Designing a minibinder against L-2-amino-thiazoline-4-carboxylic acid hydrolase

The chemical problem at this site was to cover a mixed surface. A helix and a neighbouring strand presented nonpolar side chains among polar and charged ones, so a binder had to bury the former without stranding the latter. The target was L-2-amino-thiazoline-4-carboxylic acid hydrolase from Desulfocurvibacter africanus, and the binder had 65 residues. All structures and outcomes here were model predictions, untested by experiment.

Target sequence: MPLLTQTEQRRFEADILRRVFETLIDRIGRAEALKVIGEATRDVAREAGKALAESCDTTPNLPHFATVVNTWRSGRSLDIGKFEIGLDKMRVVIKRCAHIDAYRELGLPDDLACQLACVREEAFAEGYSTRLSFKRPTSICQDNKPCELIYTWK

Starting binder: NSVEILADPDDPDLLIMVEYNRKDGSTIDAFLQKDDDGKWVAVEIYKLKDGKLSRVTAPLDEVLR

Predicted complex (target, then binder):
Amino acid sequence: MPLLTQTEQRRFEADILRRVFETLIDRIGRAEALKVIGEATRDVAREAGKALAESCDTTPNLPHFATVVNTWRSGRSLDIGKFEIGLDKMRVVIKRCAHIDAYRELGLPDDLACQLACVREEAFAEGYSTRLSFKRPTSICQDNKPCELIYTWK
Amino acid sequence: NSVEILADPDDPDLLIMVEYNRKDGSTIDAFLQKDDDGKWVAVEIYKLKDGKLSRVTAPLDEVLR
Repeated sequence: MPLLTQTEQRRFEADILRRVFETLIDRIGRAEALKVIGEATRDVAREAGKALAESCDTTPNLPHFATVVNTWRSGRSLDIGKFEIGLDKMRVVIKRCAHIDAYRELGLPDDLACQLACVREEAFAEGYSTRLSFKRPTSICQDNKPCELIYTWK
Repeated sequence: NSVEILADPDDPDLLIMVEYNRKDGSTIDAFLQKDDDGKWVAVEIYKLKDGKLSRVTAPLDEVLR
């Protein structure tokens, strides 16, 4: 049985997607290639969020969602510096992301790395519930600052 | 068994999230709030076992026995 971390799985995916991205650039240009990659990444994450909501024994809620966000830490993929949780809001500060580190080591440009990793967070929340909103005022891949993730349950 | 405190609020509207990793391979996530008497009370409890996440309605001390 393979003993890959989430980060190691992302590395294998990135090698294939990098070549797809480069091929797409030749055919449709860089901007459209990024959109195609980002949409595919968001679709996968949105489906995962919906599946999480459907697995809930009760009505989806923020503590339930927070339990799964916390599992992202256990794969050694995220260095979380702050984790504030309430019944209707959650704030997570990520100081370091092993996924972005791995993409940078592979030589991926930051805009592609964002489309392979960071867009998943918003899409996952979207798939989980229409009552869950997401904001990211700062990010590692766009601002070279800790990612601030703000979730609000409306 | 191991225990982690994953949130440490200084805002009264926030919760403390405590995670218990059990020897049977299950994980218990408890969301605690301080009541009017100063006692920490679990307001939500979730169990992850064999890939299934389920809500727990029993008191936390019974779950942790």

The starting binder laid its strands against the target's helix, from Pro63 to Arg73, while a binder loop reached the target's strand at Ile85. Each round altered the best design so far, the incumbent.

Round 1. Binder Asp8, a loop residue that only grazed the target's Phe83, was changed to Glu. The predicted effect on affinity was beneficial, and the replacement was kept. Glu8 made no steady target contact, although binder Met17 now reached Phe83. The contacts offered no direct explanation.

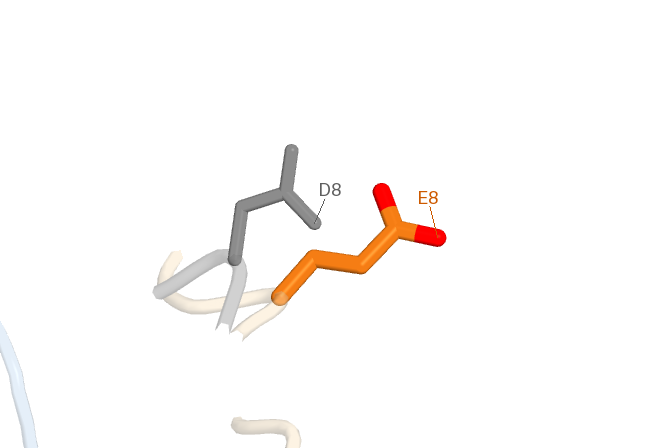
Asp8 to Glu, with the old side chain gray and the new one orange; target residues, blue in these close-ups, are too distant to appear here. These views use one predicted model apiece and draw its polar contacts as dashes; the description keeps to bonds found in a majority of the models.

Round 2. Binder Tyr46, on the fourth strand, went to Phe. The tyrosine had hydrogen-bonded to the target's Asn61 and rested against Pro63, His64 and Thr67. Modelled binding showed a gain over the incumbent, and Phe46 stayed. The ring retained its packing, while binder Glu44 took over bonding to Asn61, suggesting that the hydroxyl was dispensable.

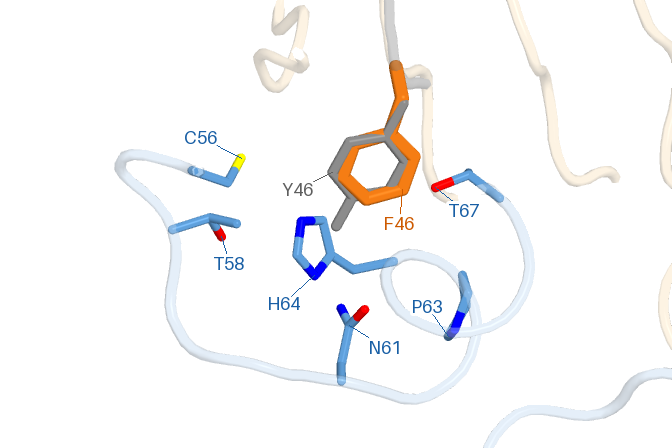
Tyr46 to Phe, with target Cys56, Thr58, Asn61, Pro63, His64 and Thr67.

Round 3. Next came binder Glu44 to Gln, on the same strand, where the glutamate bonded to the target's Asn61 and touched Pro63. In terms of predicted binding, this was a large step backward. No reliable complex emerged. Perhaps the neutral amide was a poorer partner for Asn61 than the carboxylate.

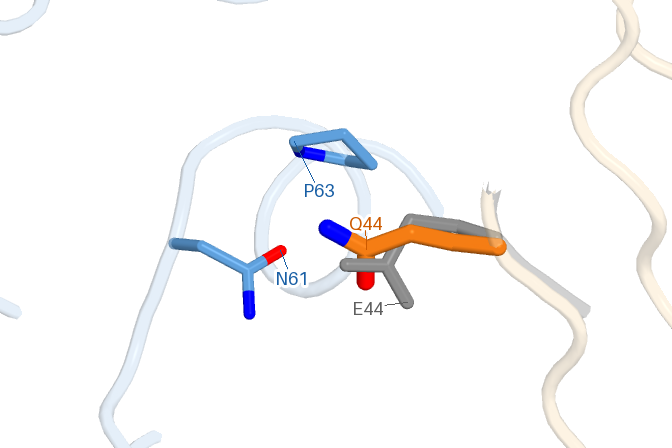
Glu44 to Gln, with target Asn61 and Pro63.

Round 4. Three binder replacements came together: Leu14 to Gln, Met17 to Tyr and Asp29 to Glu. Loop residue Leu14 had touched the target's Glu84, Ile85 and Lys89; on the strands, Met17 had met Asn70, Phe83 and Ile85, and Asp29 had met Thr67. Once these were made, the computed interaction was severely undermined. The binder could not be placed with confidence, and no single replacement could be blamed.

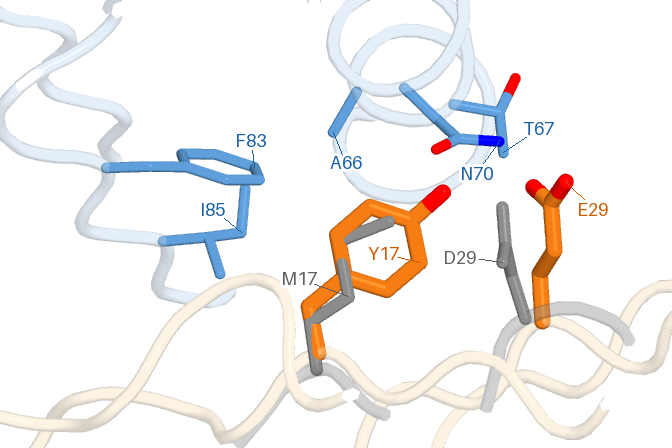
Met17 to Tyr and Asp29 to Glu, with target Ala66, Thr67, Asn70, Phe83 and Ile85.

Round 5. Binder Glu19, hydrogen-bonded from the second strand to the target's Asn70, went to Gln. The expected effect on affinity was beneficial, and this variant became the incumbent. The bond survived, while binder Phe46 gained the target's Cys56 and binder Met17 left Ile85. An amide plausibly supplied the same bond without the cost of partly burying a charge.

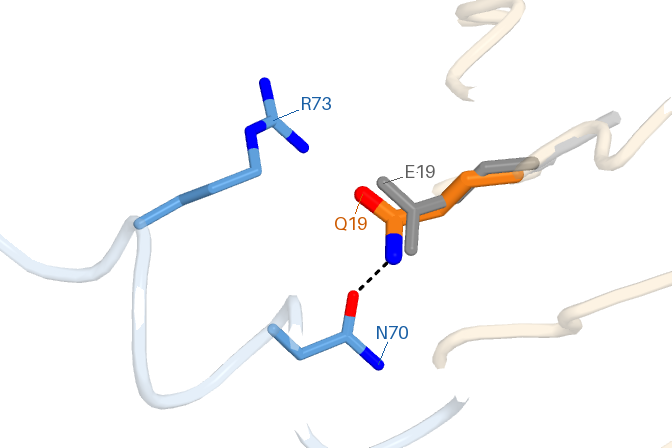
Glu19 to Gln, with target Asn70 and Arg73.

Round 6. Binder Asp29, on the third strand and now hydrogen-bonded to the target's Asn70, went to Glu alone. When binding was modelled, the result was a heavy loss relative to the incumbent. Glu29 lay against the target's Thr67 instead, and binder Phe46 lost Cys56. The extra methylene probably carried the carboxylate past its partner.

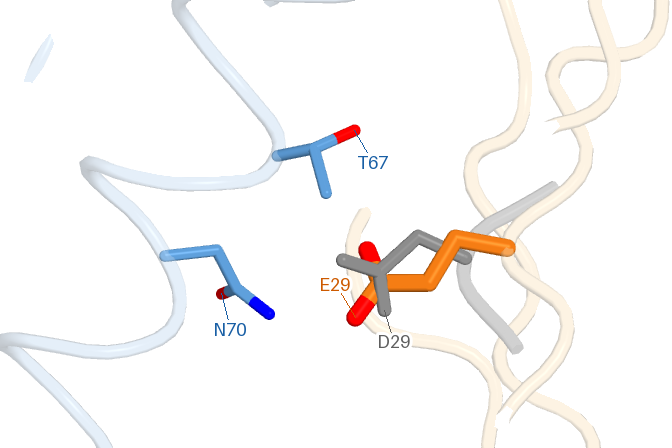
Asp29 to Glu, with target Thr67 and Asn70.

Round 7. The binder received Glu4 to Gln, Leu15 to Lys and Asp29 to Leu. Glu4 had formed a salt bridge with the target's Arg73, and Asp29 had bonded to Asn70. Leu15 had paired backbones with the target's Ile85 and nestled against Ile85, Gly86 and Leu87. For predicted binding, this was a major step backward. No dependable pose remained. Removing two polar links and putting a charge on a nonpolar patch could each have contributed.

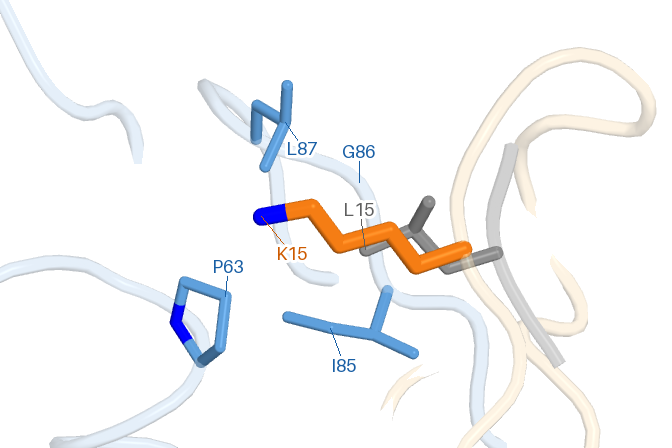
Leu15 to Lys, overlaid on the earlier design's pose, with target Pro63, Ile85, Gly86 and Leu87.

Round 8. Binder Glu44 to Gln returned, now alongside Gln19, with the glutamate still contacting the target's Asn61 and Pro63. With this replacement, the modelled interaction was badly undermined. Gln44 kept Pro63 but made no bond to Asn61, a link that apparently mattered in this background.

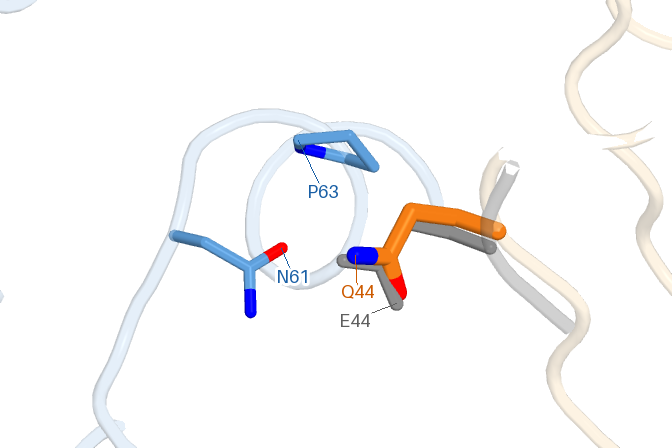
Glu44 to Gln, with target Asn61 and Pro63.

Round 9. Binder Leu14 to Gln, Met17 to Tyr and Glu44 to Gln were combined. Leu14 had touched the target's Glu84 and Ile85, Met17 had touched Phe83, and Glu44 had engaged Asn61 and Pro63. The predicted effect on affinity was beneficial, and all three were carried forward.

Gln14 kept Ile85 and Gln44 kept Pro63, while Tyr17 spanned the target's Ala66, Val69 and Phe83. Binder Leu48 and Leu53 gained Asn70 and Thr67 respectively, though binder Leu15 left Leu87 and Arg55 left Thr58. An aromatic ring bridging helix and strand may have offset the missing Asn61 bond, but no replacement was isolated as the cause. Each had previously appeared in a losing variant, so context evidently mattered.

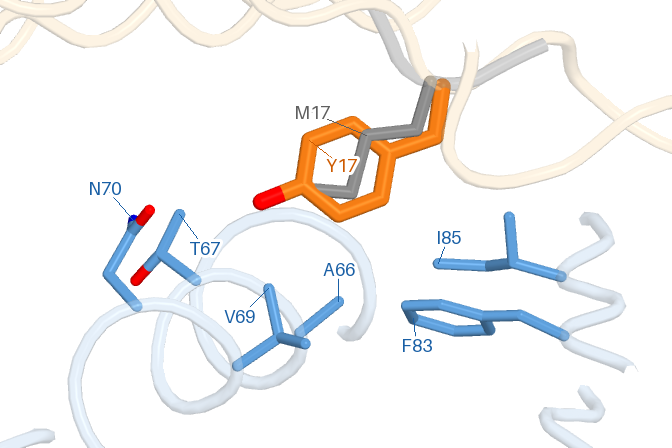
Met17 to Tyr, with target Ala66, Thr67, Val69, Asn70, Phe83 and Ile85.

Round 10. Binder Gln14, resting on the target's Ile85, went to Glu. Computed binding showed a steep loss relative to the incumbent. The new carboxylate sat near the target's Glu84, and binder Glu4 and Gln19 lost their links to Arg73 and Asn70. Repulsion between like charges probably shifted the interface.

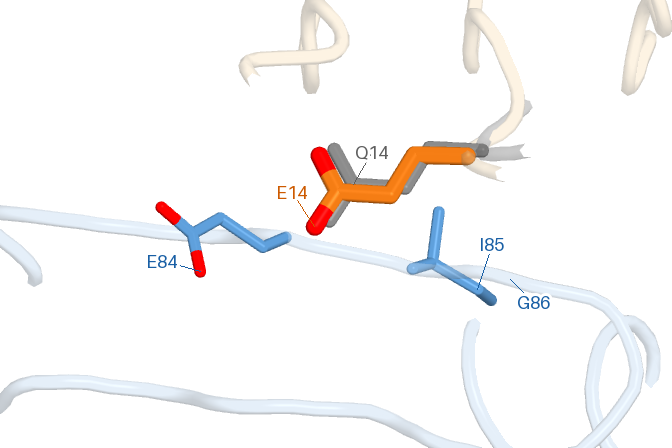
Gln14 to Glu, with target Glu84, Ile85 and Gly86.

Round 11. The binder took Glu8 to Pro, Leu15 to Arg and Leu48 to Asn. Glu8 had brushed the target's Phe83, Leu15 had bonded to Ile85's backbone and touched Gly86, and Leu48 had leaned on Asn70. In predicted binding, the trio was a long step backward. No convincing complex formed. A stiffened loop or the loss of either leucine might have been responsible.

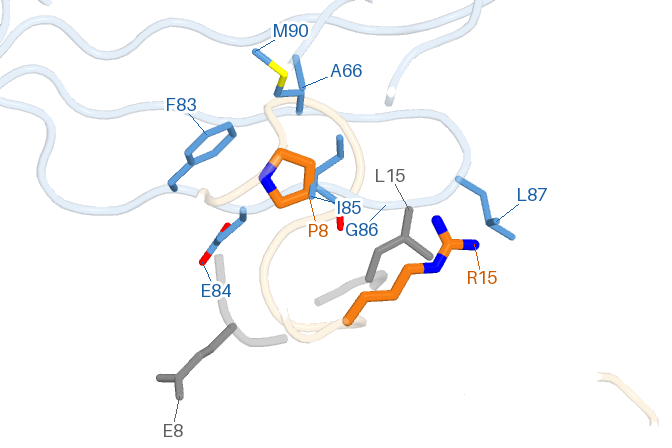
Leu15 to Arg and Glu8 to Pro, overlaid on the earlier design's pose, with target Ala66, Met90 and Phe83 through Leu87.

Round 12. Binder Asp29, still bonded to the target's Asn70, went to Glu in the current incumbent. Once this was done, the predicted interaction was greatly undermined. Glu29 merely skimmed the target's Thr67, and binder Tyr17 slipped off Ala66 and Val69. With charge unchanged, length again seemed the problem.

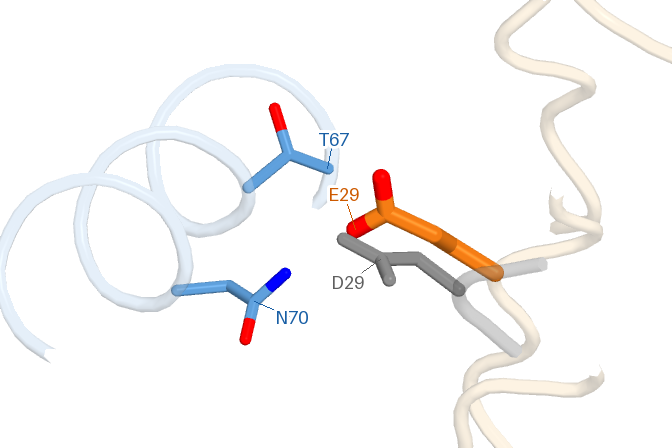
Asp29 to Glu, with target Thr67 and Asn70.

Round 13. Binder Gln19, also bonded to the target's Asn70, went to Arg. The expected effect on affinity was strongly detrimental. Arg19 made only glancing contact with Thr67 and Asn70, and binder Glu4 lost its salt bridge. A long, positive side chain probably fitted poorly near the target's Arg73.

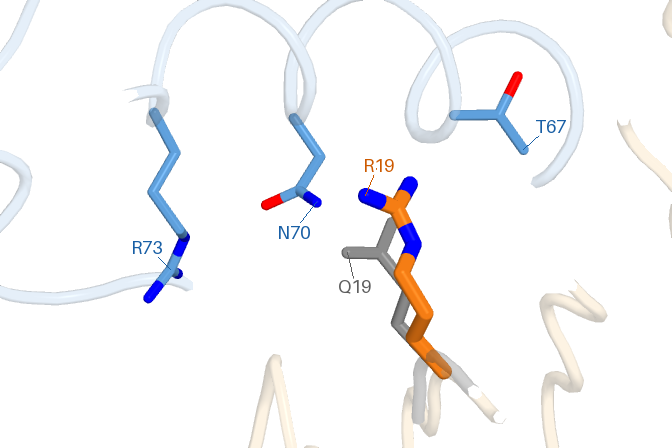
Gln19 to Arg, with target Thr67, Asn70 and Arg73.

Round 14. Binder Asp10 to Asn, Gln33 to Lys and Arg55 to Ser came together. Asp10 had paired with the target's Lys82 while lying near Glu84; Gln33 had grazed Leu87, and Arg55 had grazed Cys56, Asp57 and Thr58. Modelled binding was roughly at parity with the incumbent, which was retained. Asn10 hydrogen-bonded to Glu84, Ser55 bonded to Asp57, and Lys33 had no steady partner. Binder Tyr17 traded Ala66 and Val69 for a bond to Asn70. Gains and losses may have cancelled.

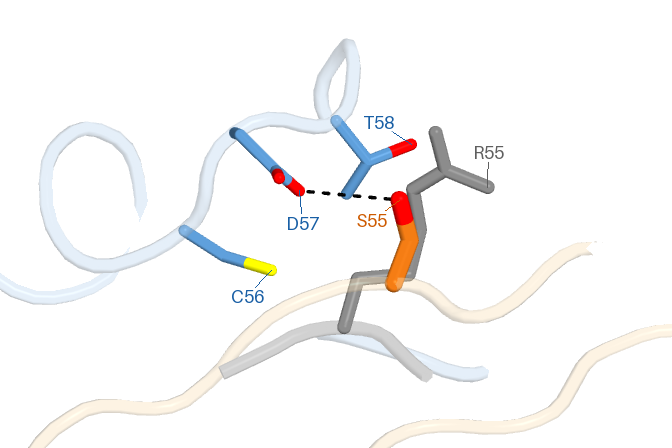
Arg55 to Ser, with target Cys56, Asp57 and Thr58.

Round 15. The binder replacements were Gln14 to Ala, Asp29 to Glu and Phe31 to Trp. Gln14 had touched the target's Ile85, Asp29 had bonded to Asn70, and third-strand Phe31 had covered Pro63, Ala66, Thr67 and Ile85. For computed binding, this was a large step backward. The pose changed: Ala14 grazed Arg73, Glu29 met Pro63, and Trp31 bonded to Pro63's backbone while touching Ala66, Thr67 and Phe83. Since Glu29 had been costly alone, the larger ring could not be judged separately.

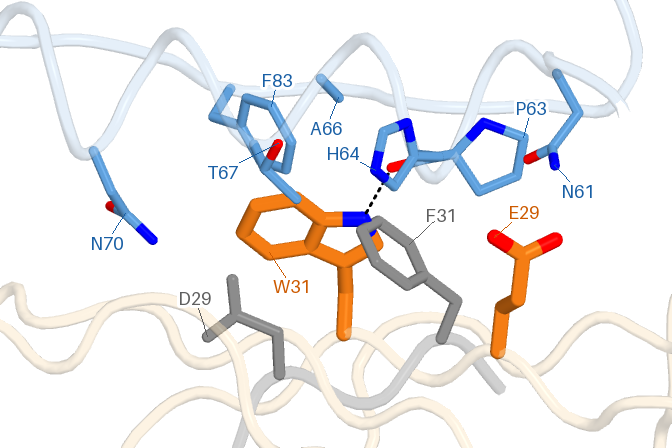
Phe31 to Trp and Asp29 to Glu, with target Asn61, Pro63, His64, Ala66, Thr67, Asn70 and Phe83.

Round 16. Binder Leu53, on the fifth strand against the target's Thr67, went to His. With that replacement, the modelled interaction was sharply undermined. His53 contacted the target's Cys56 instead, binder Tyr17 lost Ala66 and Val69, and binder Gln19 lost Asn70. The polar ring probably suited threonine's methyl group less well than leucine had.

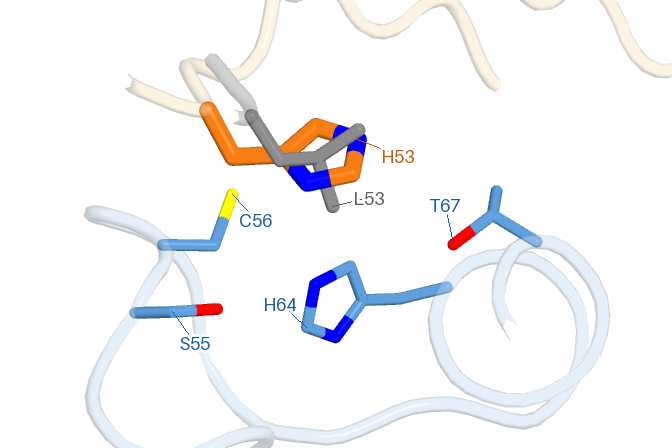
Leu53 to His, with target Ser55, Cys56, His64 and Thr67.

The best design came from round 9, with a confidently modelled interface and far better predicted binding than the start. It carried Glu8, Gln14, Tyr17, Gln19, Gln44 and Phe46.

Final binder: NSVEILAEPDDPDQLIYVQYNRKDGSTIDAFLQKDDDGKWVAVQIFKLKDGKLSRVTAPLDEVLR

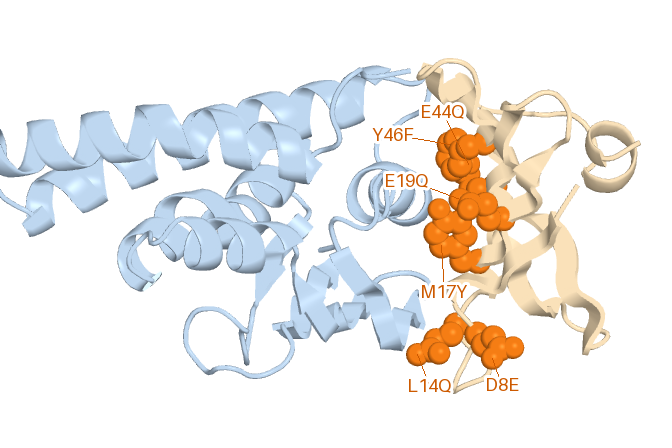
The final complex, with the target pale blue, the binder pale orange and side chains that differ from the start as orange spheres.

What the predictions favored was nonpolar cover for the target's helix: binder Phe31 and Phe46 around Pro63 and Thr67, Leu53 on Thr67, and Tyr17 reaching across to Phe83. The target's Asn70 was best served by a short aspartate at binder position 29 and a neutral amide at 19. Binder Glu4 paired with Arg73 and Leu15 held the strand at Ile85, though neither was varied alone.

The predictions argued against glutamate at binder position 29, negative charge at 14 beside the target's Glu84, arginine at 19 and histidine at 53. Giving up binder Glu44's bond to Asn61 was favored only together with Gln14 and Tyr17.